# Side-chain replacements in a minibinder against a GAF domain protein

The target is a GAF domain-containing protein from Burkholderiales.

Target sequence: MARKTFIRAAEFWLPSPDGSLLEFGGGVFGDCKRFEAATRSLRFGRGDGLPGMAWDKGHPIVLSDLADPLFRRSAVAQAEGLSCGIALPLFQHGALRAVVLLFCGDDEDHAGAIELWRNGPEPSPDLTLVDGYYGSTGDTFAFISRATAFRRGTGLPGRVWAEGGPVFLGDLGKGSGFLRADSAVKVGINRGFALPCPSTDGAEYVIAFLSALATPIARSVSAWESDGTAAGVRRRFAFAEPEGRLEGPGPQHEAALAAQALHGARPVAGANLVAMPFMPIGMPTTVLMLQLD

Starting binder: SGEEKVYRWTDRPGNPPRVIRIQLLSETKIKIKFADKGEEEALVYYIYSLKRDENGDIIAVRAKEVDSGLEIIIRKLERISESEVN

Co-folded model of the target and the binder:
């Protein structure tokens, strides 16, 4: 059986021209063809389904069980081996621009986790765990994480919070300083990727993906930004499995897709690539690109 | 060091409660088991503060893990007996 990434599918939803619904805008589904087919015919109102709930709440939503009544595609998702997902609302100047959904698959032998961190005031002004999918990672790691508070700048979530951009940790368990390292090693987790998430509720959110080396989070993860010219982009960083950190400007087709997301201010998809722009008010746009199977 | 005691803890409203086990090792150190696993899954913390109820039972902990420096904040602990763990 082919080795699969933890993130199995990505899709995005765009406001209709009159703003009343979310319409399918594209995605990358890999071999999840039945899930793709079921998805293309759907529309979501505000508060309707996973995309509509992210729209309504104005912050990321983790769905740790795809049998949840909120989710409208449970049977086909289960048939395709999808276990959990997360919805990310993207804003431009305070208005919803898109909702991105990432769907993940896990099994008894492969560890993967999705974490959603949020600052206070309750239970803490620091980042604490709002929700998460911990699947086969075991109870201890989940419980420690539920007790944890990350100050700005500490741990993977705290670094993202302080830096305002994505962070990738390629080795969580080999004396790395990852604060949950001992618990992570015991469940086979040794990769971490986290990114800041926009919201409209006044809180700051950080999403973290954790996975084992044998189950990479994605084939590659890269961040892109304007190079200062009208049309150009540059790659700020990239990681791929098993290569690790990648150097240089990256492939031209990825740069072209990143430029489309940047200039169109919306997610776009290639064959196995999804590019999503994070457009904070008053700051340069960062395009996150995921290469899936 | 003191006796290991059992607590029920809910980290956020709406989440199912979890059982954790806490043992005071000294005036400055506390050992916490977040799952009912072997001793290697217990972590030791330097105590920043403990809050207690009228019976002297711990209801809140602020602490820092001795090896990693990871900070924890646990609130609304409920002391329970071993027979209540089920």

All structures and outcomes here come from computational assessment of the interface, not from experiment.

## 1. I72W

Binder I72, on strand 6, rests against target A147. Placed in the starting design, I72W shifts predicted binding unfavorably. The mutant has no reliable pose, so I can only infer that an indole is too bulky this close to the target. The starting design remains the incumbent.

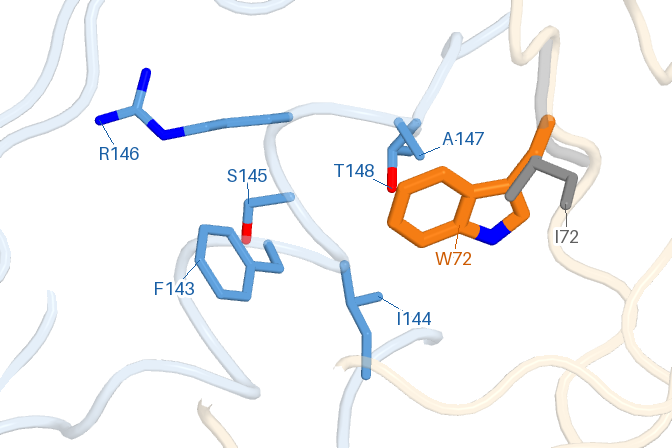
I72W laid onto the earlier pose near target F143, R146 and A147, with the old side chain gray, the new one orange and target residues blue. Only one of the repeated predictions is pictured each time, with dashes for its possible hydrogen bonds; the discussion ignores those that don't recur across predictions.

## 2. R18Y

Binder R18, on strand 2, lies against target F143, with its charge near target R146. The predicted effect of R18Y on binding is positive. The tyrosine packs against R146 and hydrogen-bonds to it, probably turning a repulsion into a useful contact. Binder F34 also shifts from target I144 and A147 to T140. This mutant becomes the incumbent.

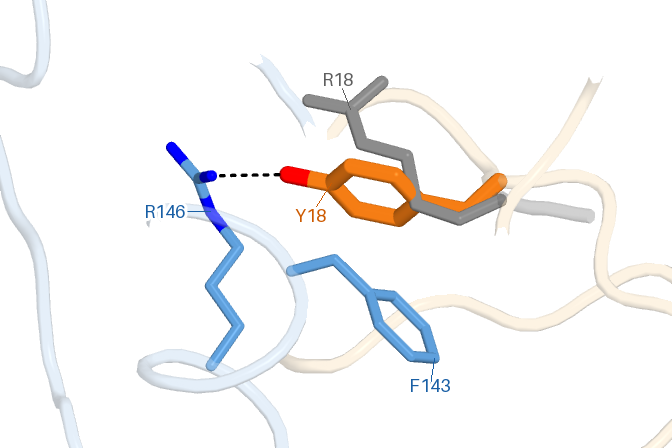
R18Y beside target F143 and R146.

## 3. Y18D

Aspartate now replaces the binder tyrosine that engages target R146. Think of Y18D as a downgrade to predicted binding. D18 touches target F143 but forms no salt bridge with R146. Binder D11 also loses its bridge to R146, and binder R12 its hydrogen bond to target T128. Complementary charge apparently cannot substitute for tyrosine's reach, and Y18 stays.

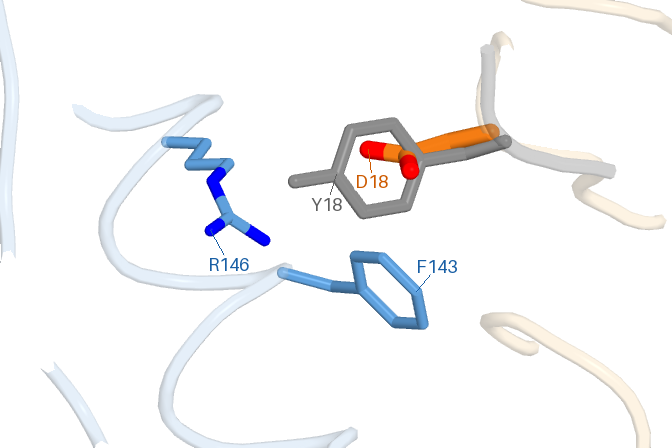
Y18D beside target F143 and R146.

## 4. R75H

In the incumbent, R75 on strand 6 touches target P123 and forms a salt bridge with target E122. Against that baseline, R75H keeps predicted affinity about level. Histidine retains the proline contact and gives up the bridge, which suggests the ion pair contributes little net benefit. The incumbent is unchanged.

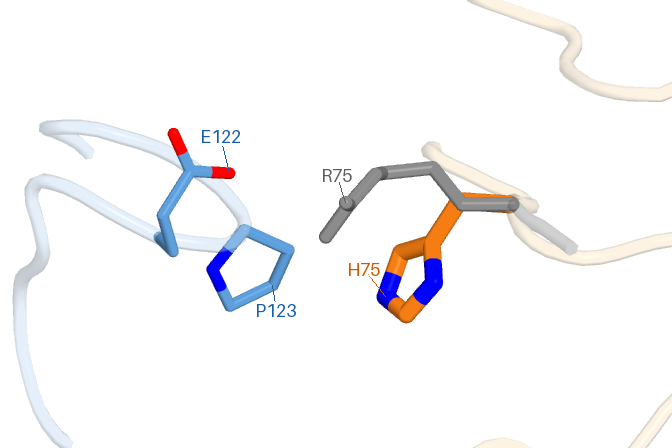
R75H with target E122 and P123.

## 5. R12P

Binder R12 reaches from a loop to target V130, hydrogen-bonding to T128 and the L129 backbone, while sitting near the like charge of target R118. Predicted affinity for the R12P mutant goes down. Proline makes no lasting contact, and the links from binder D11 to target R146 and from binder E41 to target T140 disappear too. Besides removing hydrogen-bond donors, proline may distort the loop. R12 stays.

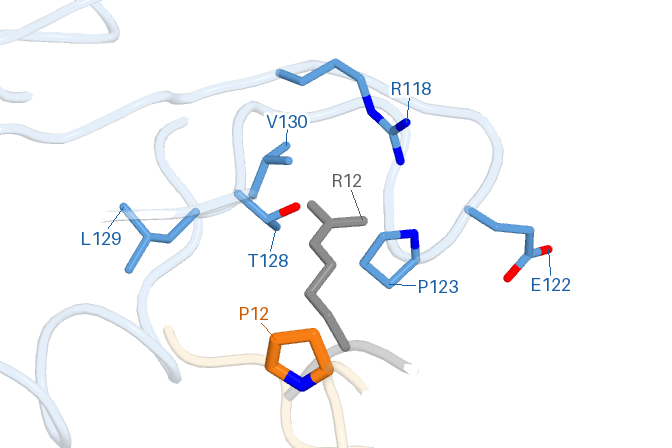
R12P with target R118, T128, L129 and V130.

## 6. R12N

Asparagine replaces the same binder arginine, which contacts target T128, L129 and V130. Under R12N, the modelled interface becomes weaker. N12 only grazes V130, and a new contact between binder I74 and target F143 does not compensate. The amide is probably too short to reproduce arginine's hydrogen bonds, and the incumbent stands.

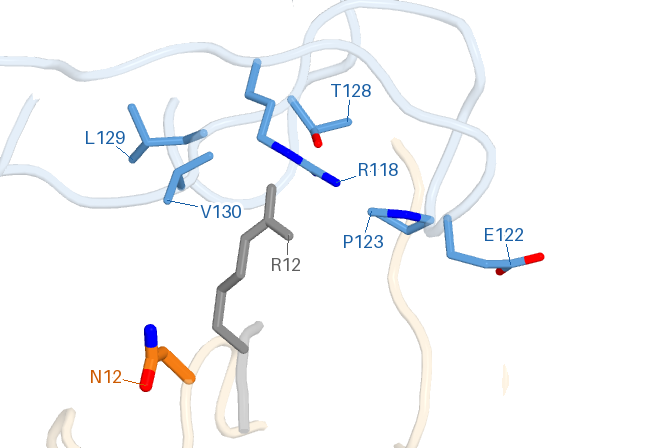
R12N with target T128, L129 and V130.

## 7. S68F

Binder S68 sits in a loop, just brushing target L179. Placed in the incumbent, S68F shifts predicted binding very unfavorably. No dependable pose emerges to explain why. The ring may crowd the interface edge or disturb the loop leading into strand 6. Serine is retained.

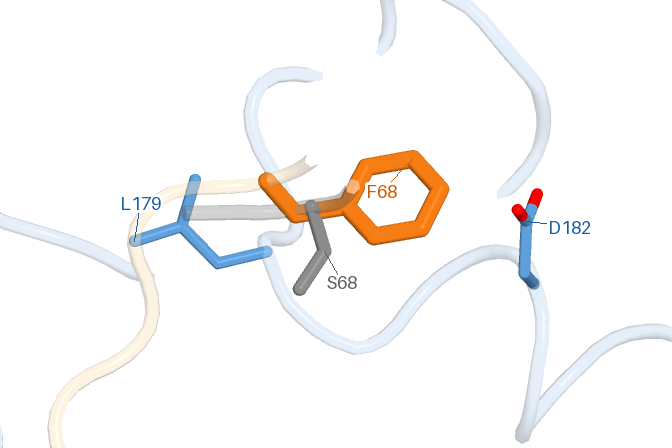
S68F near target L179 and D182.

## 8. R12D

This replacement reverses the charge of binder R12, which lies near target R118 and bonds to T128 and L129. The computed effect of R12D on binding is negative, and the mutant cannot be placed with confidence. Taken with proline and asparagine, this suggests that arginine's length and donors matter more than relieving repulsion from R118. The incumbent keeps R12.

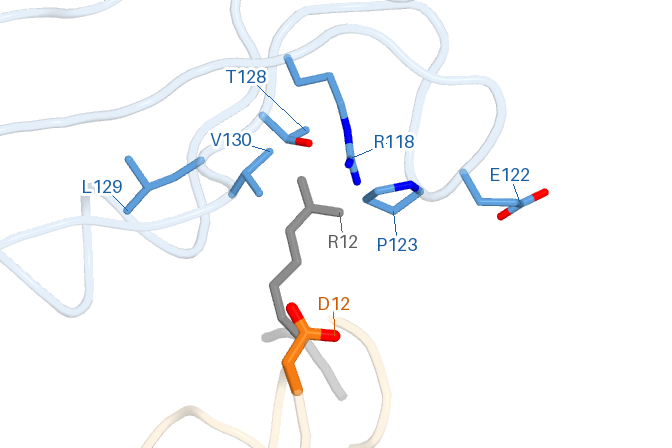
R12D with target R118, T128, L129 and V130.

## 9. W9E

Binder W9, on strand 1, covers F143, R146 and A147 of a target helix. Think of W9E as a large downgrade to expected binding. There is no trustworthy pose to inspect, but glutamate likely removes a broad nonpolar contact and puts a charge against F143 and A147. W9 stays.

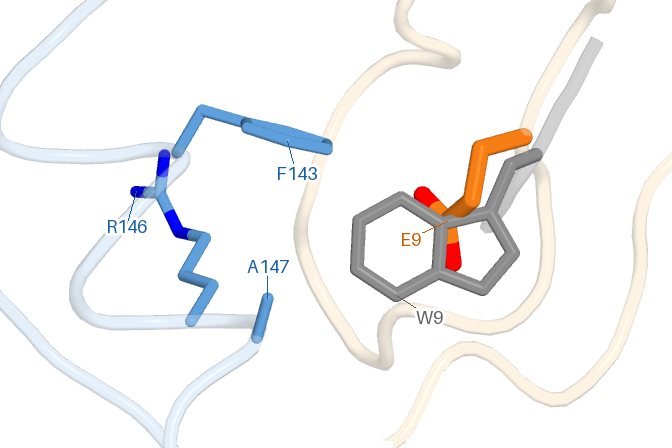
W9E facing target F143, R146 and A147.

## 10. R75I

Isoleucine replaces binder R75, the partner of target E122 and P123. With the incumbent as baseline, R75I greatly raises predicted affinity. I75 contacts P123 without the salt bridge, and binder L43 picks up target F143. A branched aliphatic group may suit the proline ring better than arginine or histidine does, though the contacts hardly explain so large a gain. The incumbent is now R18Y+R75I.

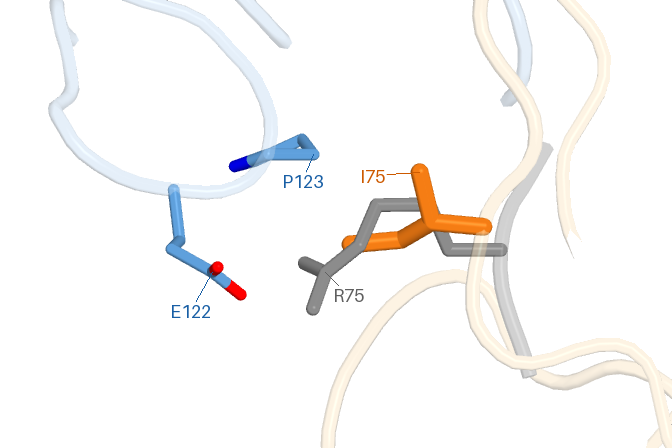
R75I with target E122 and P123.

## 11. Y18F

In this incumbent, binder Y18 lies against target F143 and R146. Predicted affinity for the Y18F mutant goes down sharply. Phenylalanine keeps both contacts, so the missing hydroxyl is the natural suspect. However, the hydrogen bond to R146 seen earlier is absent from this incumbent's model, so the contacts leave the drop unexplained. Tyrosine is kept.

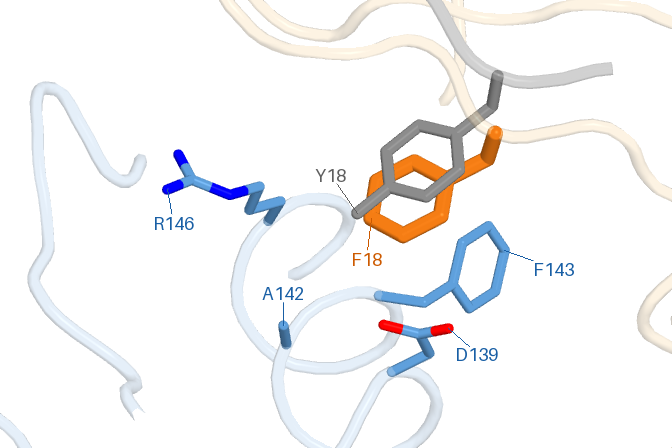
Y18F among target D139, A142, F143 and R146.

## 12. Y18I

An aliphatic side chain replaces binder Y18 beside target F143 and R146. Under Y18I, the computed interface becomes weaker. I18 holds F143 but loses R146. Binder W9, I20 and I32 come off F143, while binder A35 gains it and F34 regains target I144 and A147. Isoleucine seems unable to span both target residues with a polar tip as tyrosine can. Y18 remains.

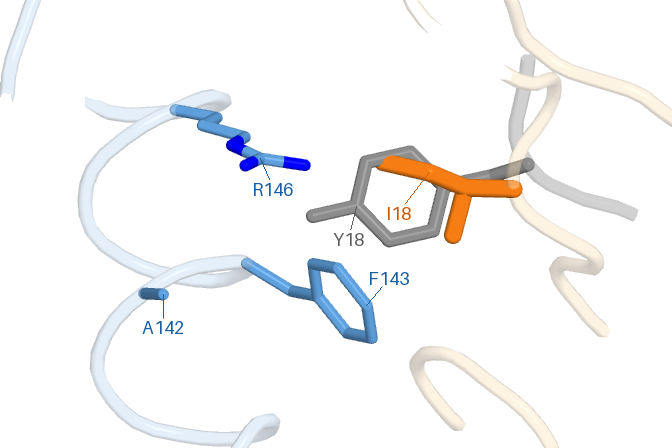
Y18I near target A142, F143 and R146.

## 13. F34L

Binder F34, on strand 3, contacts target D139, T140 and F143. The predicted effect of F34L on binding is positive. Leucine keeps the same partners and may simply fit the helix more comfortably. The other changes do not explain the gain: binder D36 approaches the like-charged target D139, binder L43 loses target F143, and binder I75 loses target P123. F34L joins the incumbent.

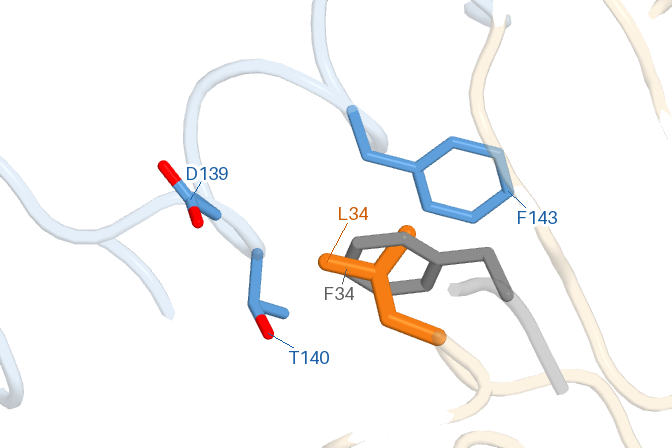
F34L against target D139, T140 and F143.

## 14. I73L

Binder I73, on strand 6, touches target A149 and makes a backbone hydrogen bond with target A147. Think of I73L as roughly neutral for predicted binding. Leucine trades A149 for target P123 while the backbone bond persists, probably an even exchange. The replacement is not carried forward.

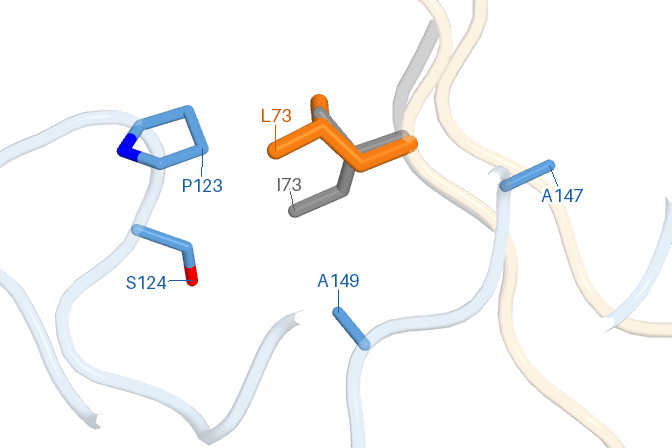
I73L among target P123, S124, A147 and A149.

## The resulting design and the target's preferences

The best design is R18Y+F34L+R75I, which has a confidently modelled interface and is predicted to bind far better than the start.

Final binder: SGEEKVYRWTDRPGNPPYVIRIQLLSETKIKIKLADKGEEEALVYYIYSLKRDENGDIIAVRAKEVDSGLEIIIIKLERISESEVN

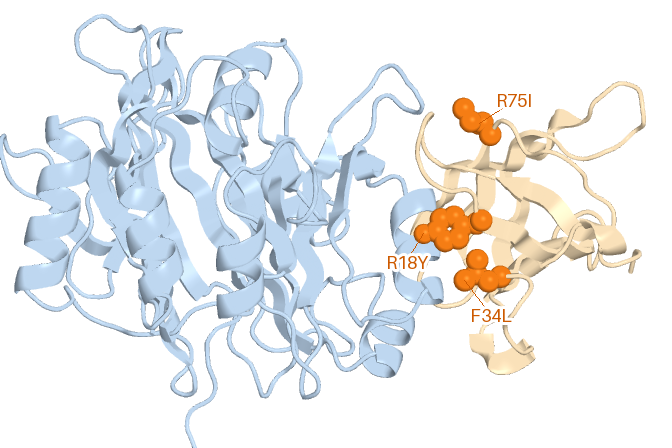
The final complex, with the target pale blue, the binder pale orange and the side chains from R18Y+F34L+R75I as orange spheres.

The predictions favor a largely nonpolar binder face over the target helix bearing F143 and A147, with tryptophan at 9 and leucine rather than phenylalanine at 34. Target R146 is served by binder D11 and by tyrosine at 18, which outperforms arginine, aspartate, phenylalanine and isoleucine. Binder position 12 favors arginine, apparently for its long reach to target T128 and L129.

Binder strand 6 pairs through the backbones of E71 and I73 with target A149 and A147. Binder L70 packing and the E71 salt bridge to target R151 persist, though neither is tested. On this strand the predictions favor isoleucine at 72 and 75, and accept isoleucine or leucine at 73. They disfavor large aromatics at binder positions 68 and 72, shorter side chains at 12, and acids at 9, 12 or 18, even with target arginines nearby.